Reading mutations in a minibinder against a glycerol-3-phosphate responsive antiterminator

The target is the glycerol-3-phosphate responsive antiterminator from Eubacteriales.

Target sequence: MIRFKHPTVIAAVRTDADFASALTSESRLIFDLMPSIRKVKERTDRAHQAGKRLFLHMDLVEGIGKDAAGLEYVREQGADGIISTRAGMIRPAKETGLLTVQRFFMVDSQSVRTAEETLKTTRADMIEVMPGLLPKVIEKLAVSGRTPVIAGGLIETVEEIRAAFAAGASAVSTAKVELWKNFARLTENVTADD

Starting binder sequence: DRIAELYLRFIELNDKEALIEAIRLLGRRYGRRGGRFSPEELRRVLREEQRRFRRWARRHYGDEYTEEQIDVMARAEPDVYRRGLRLVAEADAQ

In silico complex, binder last:
């Protein structure tokens, strides 16, 4: 079970260097955007040793089948969950025992209805909305659903993180290493700026 | 369609380099070197690119995404590409 007691920042990583930086960061949750069969076990072990959870982005994973066997493999290697834009990946991942983040691309309020209908079928544990800072969309999802909302995509500044939190996002996912630190400043100011 | 492929790669992986390349290729397709579009030009050219993306996604990913999801991705192109112009400008300035 994933619960965000306080708004948080998720480290989204692609390279070995960024993964190493994420391990020493304040982030407790790491999204591996470029997982590889050769590295899944090592990365999950290292994340857990650092007290962190690791989610694997499955849409373009290298060397691992995008099917039940591949999901079973990553679960056996210790992965905590997966991320996918594809509804067909979410339900099998849940059946395998993985936590699930479903990514939705949003542009307006109508996109919210589409995502909510899809979630009734997939029942993802968390949703990630793109292209990042869409406050009205985030607000509608946060109010109407009980699923934690992650703001992702093109969030590149402290101000954008604060705006996402103010809109009701439980977390922000960013690949900018500079934003994986000083969480007290990022989260403490959210309530003051509302 | 290479532009559609790069755009979907950005959607799926948050791959900023793919978005930059997509914008640069879009520029070549419509005669704007380096992907430097005005907002009005971008809106015009993206109407056709939305149609291209829908056709391509239905053909290659119709079993993976619903029609509604493909439509949302296509409708997002103007916002994503407009915000991506910042990334192109930053990459050019390096």
């Amino acid at each position: 079970m994933i619960r965000f007691k306080h708004p948080t920042v998720i480290a989204a990583v692609r390279t070995d260097a960024d993964f190493a930086s994420a391990l020493t960061s304040e982030s407790r949750l790491i999204f591996d955007l470029m997982p590889s069969i050769r590295k899944v076990k090592e990365r999950t072990d290292r994340a857990h040793q650092a007290g962190k959870r690791l989610f694997l982005h499955m849409d373009l994973v290298e060397g691992i089948g995008k099917d039940a066997a591949g999901l079973e493999y990553v679960r056996e290697q210790g992965a905590d969950g997966i991320i996918s834009t594809r509804a067909g990946m979410i339900r099998p991942a849940k059946e395998t025992g993985l936590l699930t983040v479903q990514r939705f691309f949003m542009v307006d309020s109508q996109s919210v209805r589409t995502a909510e209908e899809t979630l009734k079928t997939t029942r993802a544990d968390m949703i990630e909305v793109m292209p990042g800072l869409l406050p009205k969309v985030i607000e509608k999802l946060a109010v109407s659903g009980r699923t934690p909302v992650i703001a992702g995509g093109l969030i590149e500044t402290v101000e954008e993180i604060r705006a996402a939190f103010a809109a009701g996002a439980s977390a922000v996912s960013t690949a900018k290493v500079e934003l994986w630190k000083n969480f007290a400043r990022l989260t403490e100011n959210v309530t003051a700026d509302d | 369609d290479r532009i559609a492929e790069l755009y979907l790669r950005f959607i799926e992986l948050n791959d900023k380099e793919a978005l930059i390349e997509a914008i640069r290729l879009l520029g070549r397709r419509y005669g704007r070197r380096g992907g430097r579009f005005s907002p009005e030009e971008l809106r015009r050219v993206l109407r056709e690119e939305q149609r291209r993306f829908r056709r391509w996604a239905r053909r290659h990913y119709g079993d993976e995404y619903t029609e509604e999801q493909i439509d949302v991705m296509a409708r997002a192109e103007p916002d994503v590409y407009r915000r991506g112009l910042r990334l192109v400008a930053e990459a050019d300035a390096q």

All structures and mutation effects described here come from computation rather than experiment.

What happens with R75T, which replaces a long, positive arginine in the binder's fourth helix with threonine?

Result: Predicted binding is unchanged, and the starting design remains the current lead. Thr75 only grazes target Val107. The starting design cannot be placed reliably on the target, so there are no earlier contacts to compare.

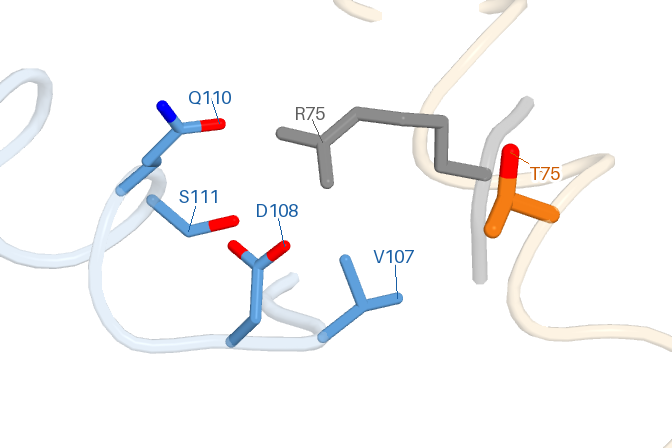
R75T near target Val107, Asp108 and Ser111, with the old side chain in gray, the new one in orange and target residues in blue. In every panel, a dashed line is a polar contact in that particular model; a bond that most other predictions lack is treated as absent in the text.

How does R9I, trading a charge for a branched hydrocarbon in the first helix, affect the design?

Result: The predicted effect is neutral. Neither version has a dependable position on the target, so contacts offer no explanation.

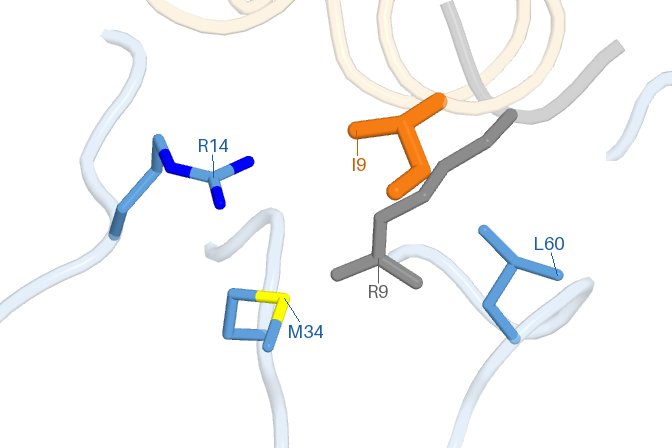
R9I with target Arg14, Met34 and Leu60.

What does Y65H do by putting a smaller ring in a binder loop?

Result: It is expected neither to help nor to hurt. The binder's placement is uncertain with either tyrosine or histidine.

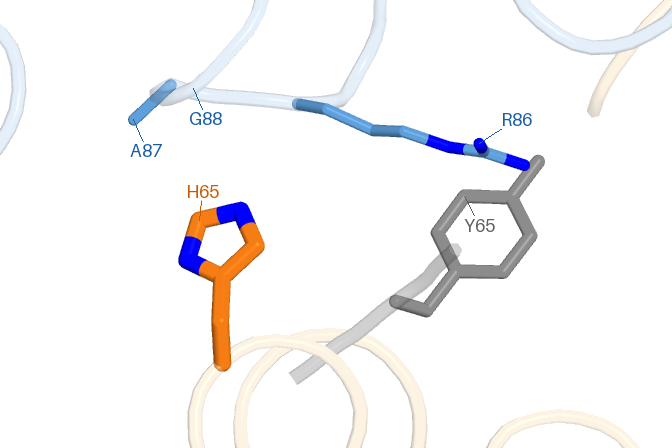
Y65H near target Arg86, Ala87 and Gly88, with the old binder overlaid on the new pose.

Does M73A, trimming a fourth-helix methionine to a methyl group, make a difference?

Result: Predicted binding stays about the same. A flexible hydrophobic side chain is gone, but without a trustworthy complex its role cannot be judged.

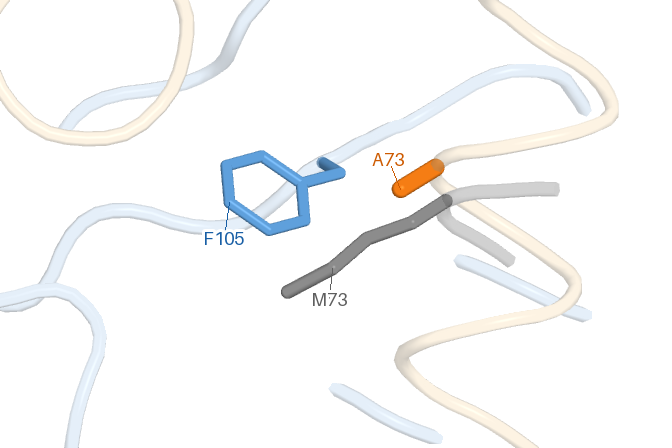
M73A beside target Phe105.

What about Y7L, which exchanges an aromatic side chain in the first helix for an aliphatic one?

Result: The predicted effect is negligible. How the binder sits on the target remains unresolved.

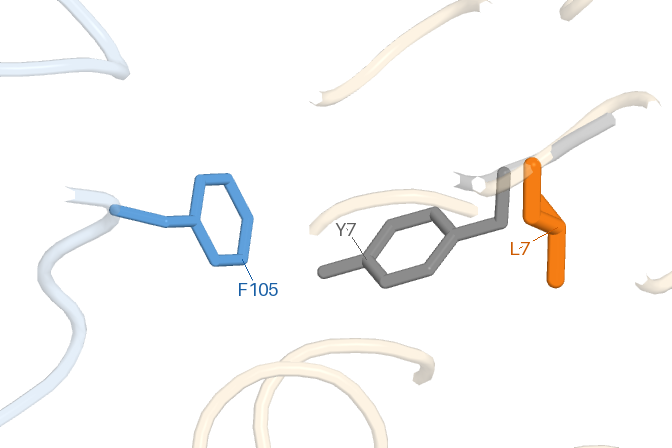
Y7L shown with target Phe105.

What comes of N14S + E68L, which shortens a loop residue and makes a fourth-helix glutamate hydrophobic?

Result: Together they leave predicted binding essentially unchanged, and neither is kept. In this variant Ser14 forms a hydrogen bond with target Arg103, and Leu68 rests against target Thr114. Plausible contacts alone do not establish that a design has improved.

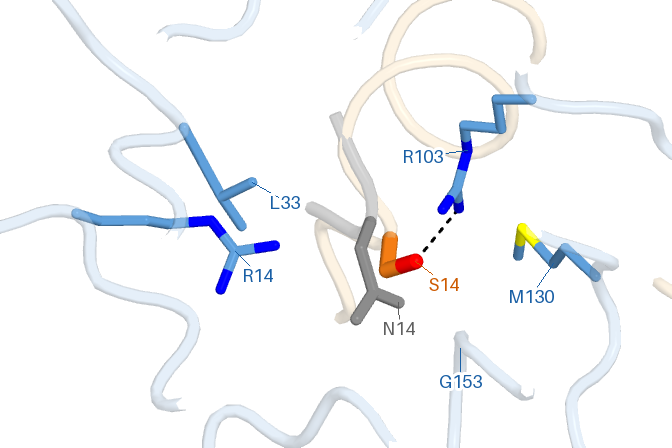
N14S among target Arg14, Leu33, Arg103, Met130 and Gly153.

How does the binder respond to V72R, which puts a long, charged side chain in place of a fourth-helix valine?

Result: The mutation is expected to hurt, so Val72 stays. Neither complex is reliable enough to show why, although burying a charge where a small hydrophobic group fits is generally costly.

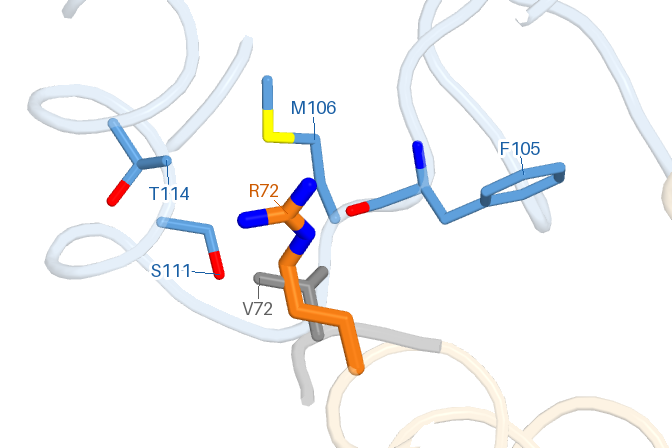
V72R with target Phe105, Met106, Ser111 and Thr114.

What follows from F10S, which replaces a first-helix phenylalanine with a small, polar serine?

Result: Predicted binding is greatly improved, and this variant becomes the current lead. The binder now has a well-defined position on the target, yet Ser10 itself only brushes target Leu154. A reasonable inference is that the bulky ring was in the way, and that removing it lets the surrounding surface settle against the target.

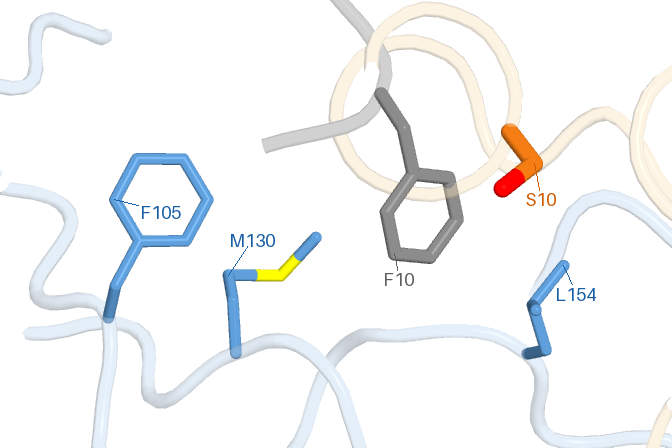
F10S near target Phe105, Met130 and Leu154.

With Ser10 in place, what is the effect of D15Q, which turns an acidic loop residue into a longer, neutral one?

Result: The predicted effect is negative, and Asp15 is retained. Both side chains lie against target Arg14. Aspartate may be preferred because its negative charge complements that arginine, even without a modelled salt bridge.

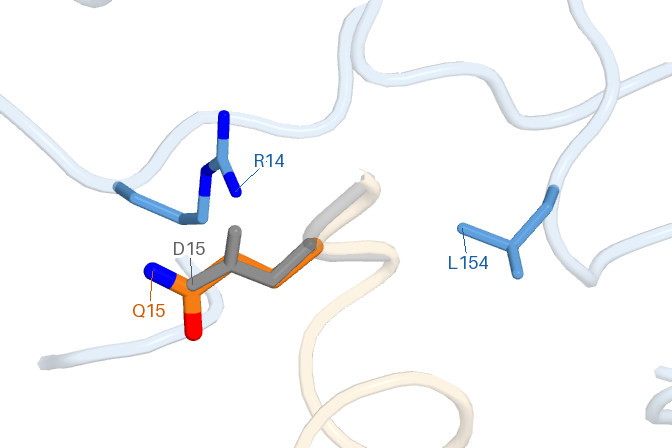
D15Q beside target Arg14 and Leu154.

Where does L13Y + E64D lead, enlarging a first-helix residue while shortening an acid in the third helix?

Result: Predicted binding is about level with the current lead, which stays as it is. Tyr13 preserves leucine's backbone hydrogen bond to target Arg14 and its contacts with target Leu33 and Met34, and also reaches target His57 and Leu60. Asp64 keeps the salt bridge to target Arg86 but gives up glutamate's packing and backbone hydrogen bond there. Elsewhere, binder Glu17 pairs with target Arg14, and binder Tyr61 meets target Leu60. Gains and losses may cancel, but neither mutation is tested alone.

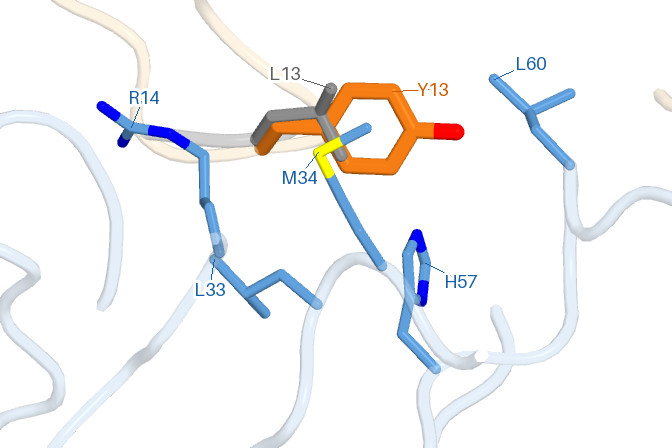
L13Y among target Arg14, Leu33, Met34, His57 and Leu60.

What happens when R83W puts tryptophan in place of a fourth-helix arginine?

Result: Predicted binding is reduced. Binder Arg83 forms a salt bridge with target Glu160, and both touches target Leu154 and hydrogen-bonds to its backbone. Trp83 contacts target Leu133, Leu154 and Glu156, but offers Glu160 only a hydrogen bond. Binder Ile11 gains a backbone hydrogen bond to target Arg103, while it and binder Ala76 lose touch with target Pro131. The ring's extra surface probably cannot repay the lost charge pairing.

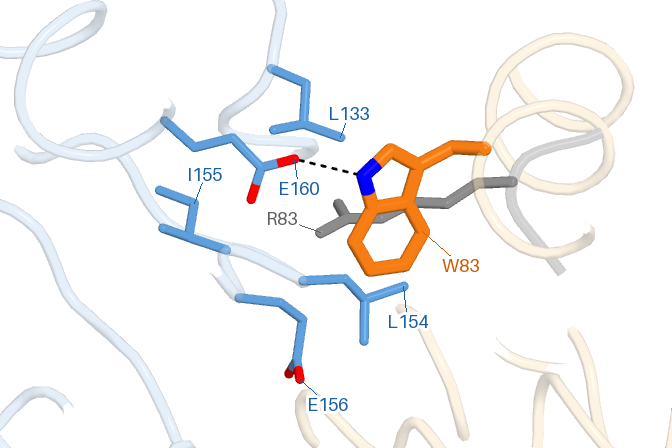
R83W with target Leu133, Leu154, Glu156 and Glu160.

And R83F, which offers the same position a ring with no polar group?

Result: The predicted effect is strongly negative. Phe83 touches only target Leu133, with neither arginine's salt bridge nor its hydrogen bond. Binder Asp79 picks up target Leu134, but binder Ile11 and Ala76 lose target Pro131, and binder Val72 loses target Val107. Having no polar link to target Glu160 may explain why phenylalanine fares worse than tryptophan.

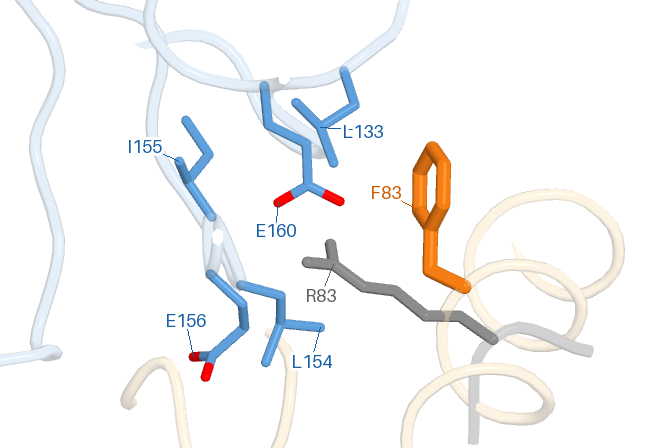
R83F near target Leu133, Leu154, Glu156 and Glu160.

How does R83K, exchanging that arginine for lysine, compare?

Result: It is expected to help, and Lys83 joins the current lead. Lysine makes the same contacts with target Leu154 and the same salt bridge with target Glu160, while binder Tyr65 newly meets target Phe105. The series suggests that positive charge matters here. Its own contacts do not explain lysine's advantage, which may come from a small shift in overall fit.

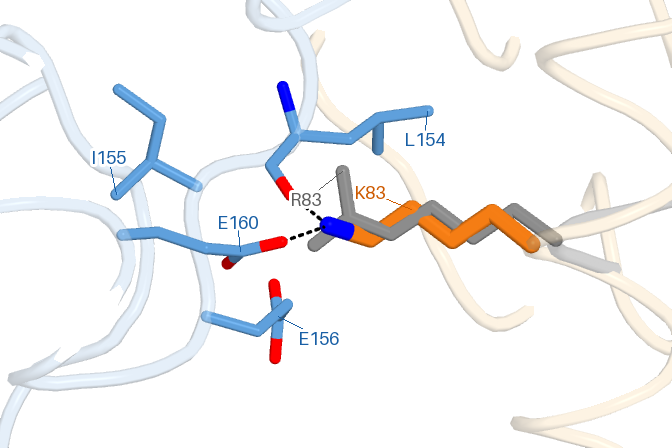
R83K alongside target Leu154, Ile155, Glu156 and Glu160.

What does N14D + D79V do, adding an acid to the loop and replacing one in the fourth helix with valine?

Result: Predicted binding is improved, and both mutations are carried forward. Asp14 keeps asparagine's backbone hydrogen bond to target Arg14, nestles against target Gly153 and Ala175, and hydrogen-bonds to the backbones of target Leu154 and Ala175. Backbone amides are good partners for a carboxylate, which may offset the nearby negative charge of target Glu156.

Where Asp79 has no consistent partner, Val79 meets the hydrophobic target residues Leu133 and Leu134. Binder Leu19 also gains target Leu154, and binder Lys83 gains target Leu133 and Glu156. In exchange, binder Ile11 and Ala76 leave target Pro131, and Ala76 also leaves target Val107. Either mutation, or both, could be responsible for the improvement.

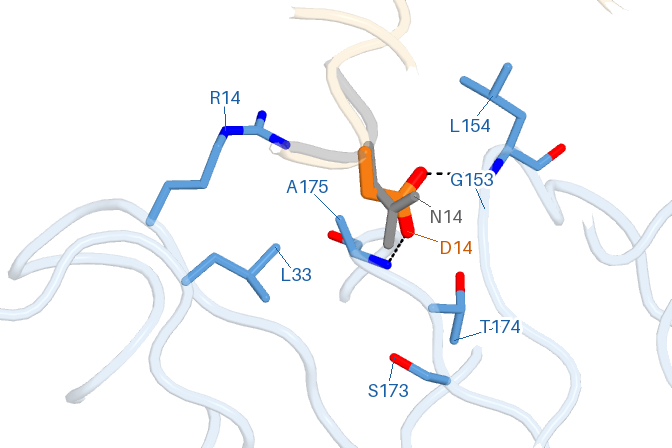
N14D among target Arg14, Gly153, Leu154 and Ala175.

What is the outcome of V72F + K83Y, which places two aromatic rings on the fourth helix?

Result: This pair is expected to hurt badly and is set aside. Phe72 keeps valine's contacts with target Phe105 and Ser111 but trades target Met106 for Thr114. Tyr83 holds on to target Leu133 while losing target Glu156 and the salt bridge to Glu160. Binder Val80 also loses target Pro131, and new contacts from binder Ile11 and Glu12 do not make up the difference. The lost charge fits the other aromatic mutations at position 83, though Phe72 may share the blame.

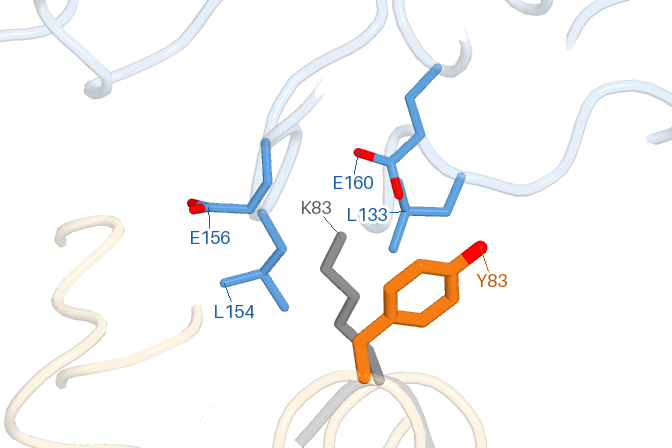
K83Y with target Leu133, Leu154, Glu156 and Glu160.

Does it matter if V80A shrinks a fourth-helix valine to alanine?

Result: Predicted binding is effectively unchanged, and the current lead keeps Val80. Valine sits against target Pro131 and Leu154, whereas alanine scarcely reaches Leu154. Among other small shifts, binder Ile11 gains contact with target Met130 and Leu154, which may compensate.

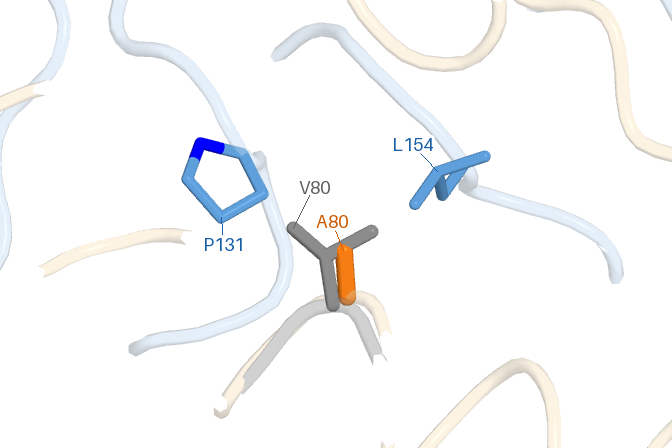
V80A beside target Pro131 and Leu154.

What about R86E, a charge reversal farther along the fourth helix?

Result: The predicted effect is neutral, and the mutation is not adopted. Binder Arg86 has no lasting contact with the target. Glu86 comes near the like-charged target Glu160 without an evident penalty, perhaps because water screens charges at the edge of the interface.

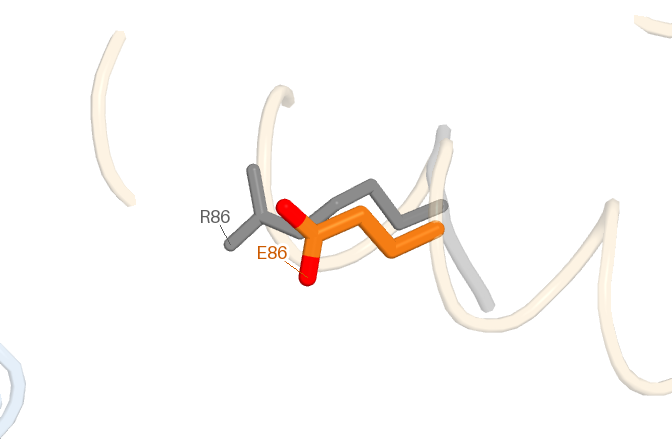
R86E on the binder, with no target residue close enough to be drawn.

The best design overall carries F10S + N14D + D79V + R83K. Its predicted binding is greatly improved over the start, and its interface is modelled with confidence.

Final binder sequence: DRIAELYLRSIELDDKEALIEAIRLLGRRYGRRGGRFSPEELRRVLREEQRRFRRWARRHYGDEYTEEQIDVMARAEPVVYRKGLRLVAEADAQ

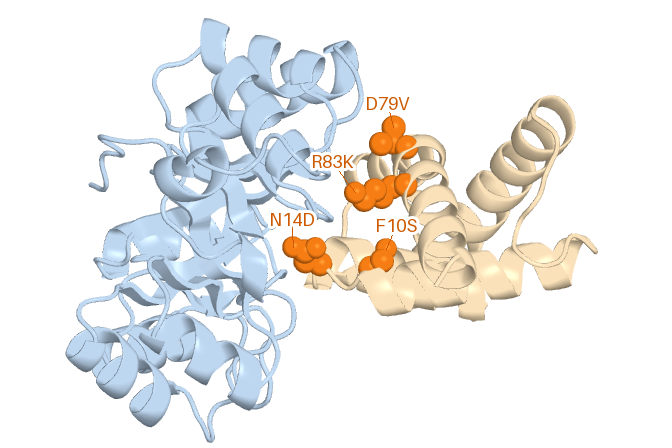
The whole final complex, with the target in pale blue, the binder in pale orange and side chains that differ from the start as orange spheres.

What, then, does this target want from a binder? The predictions favor a small residue, serine, over phenylalanine at binder position 10, and a positive side chain at position 83 to pair with target Glu160, with lysine ahead of arginine. They favor Asp14 and Val79 as a pair, the first bonding to the target's backbone and the second covering target Leu133 and Leu134. They also prefer aspartate to glutamine at binder position 15, next to target Arg14.

Around these positions, the modelled interface rests on hydrophobic packing. Binder Ile11, Tyr65, Val72 and Met73 gather on target Phe105, while binder Leu13 covers target Leu33, Met34 and Leu60. Salt bridges join binder Lys16, Glu64 and Arg75 to target Glu156, Arg86 and Asp108, respectively. The neutral mutations at binder positions 65, 73 and 75 come from a design with no settled placement, so they do not show that these residues are dispensable.

The predictions argue against a bulky ring at binder position 10, aromatic residues in place of the charge at 83, and arginine in place of the compact valine at 72.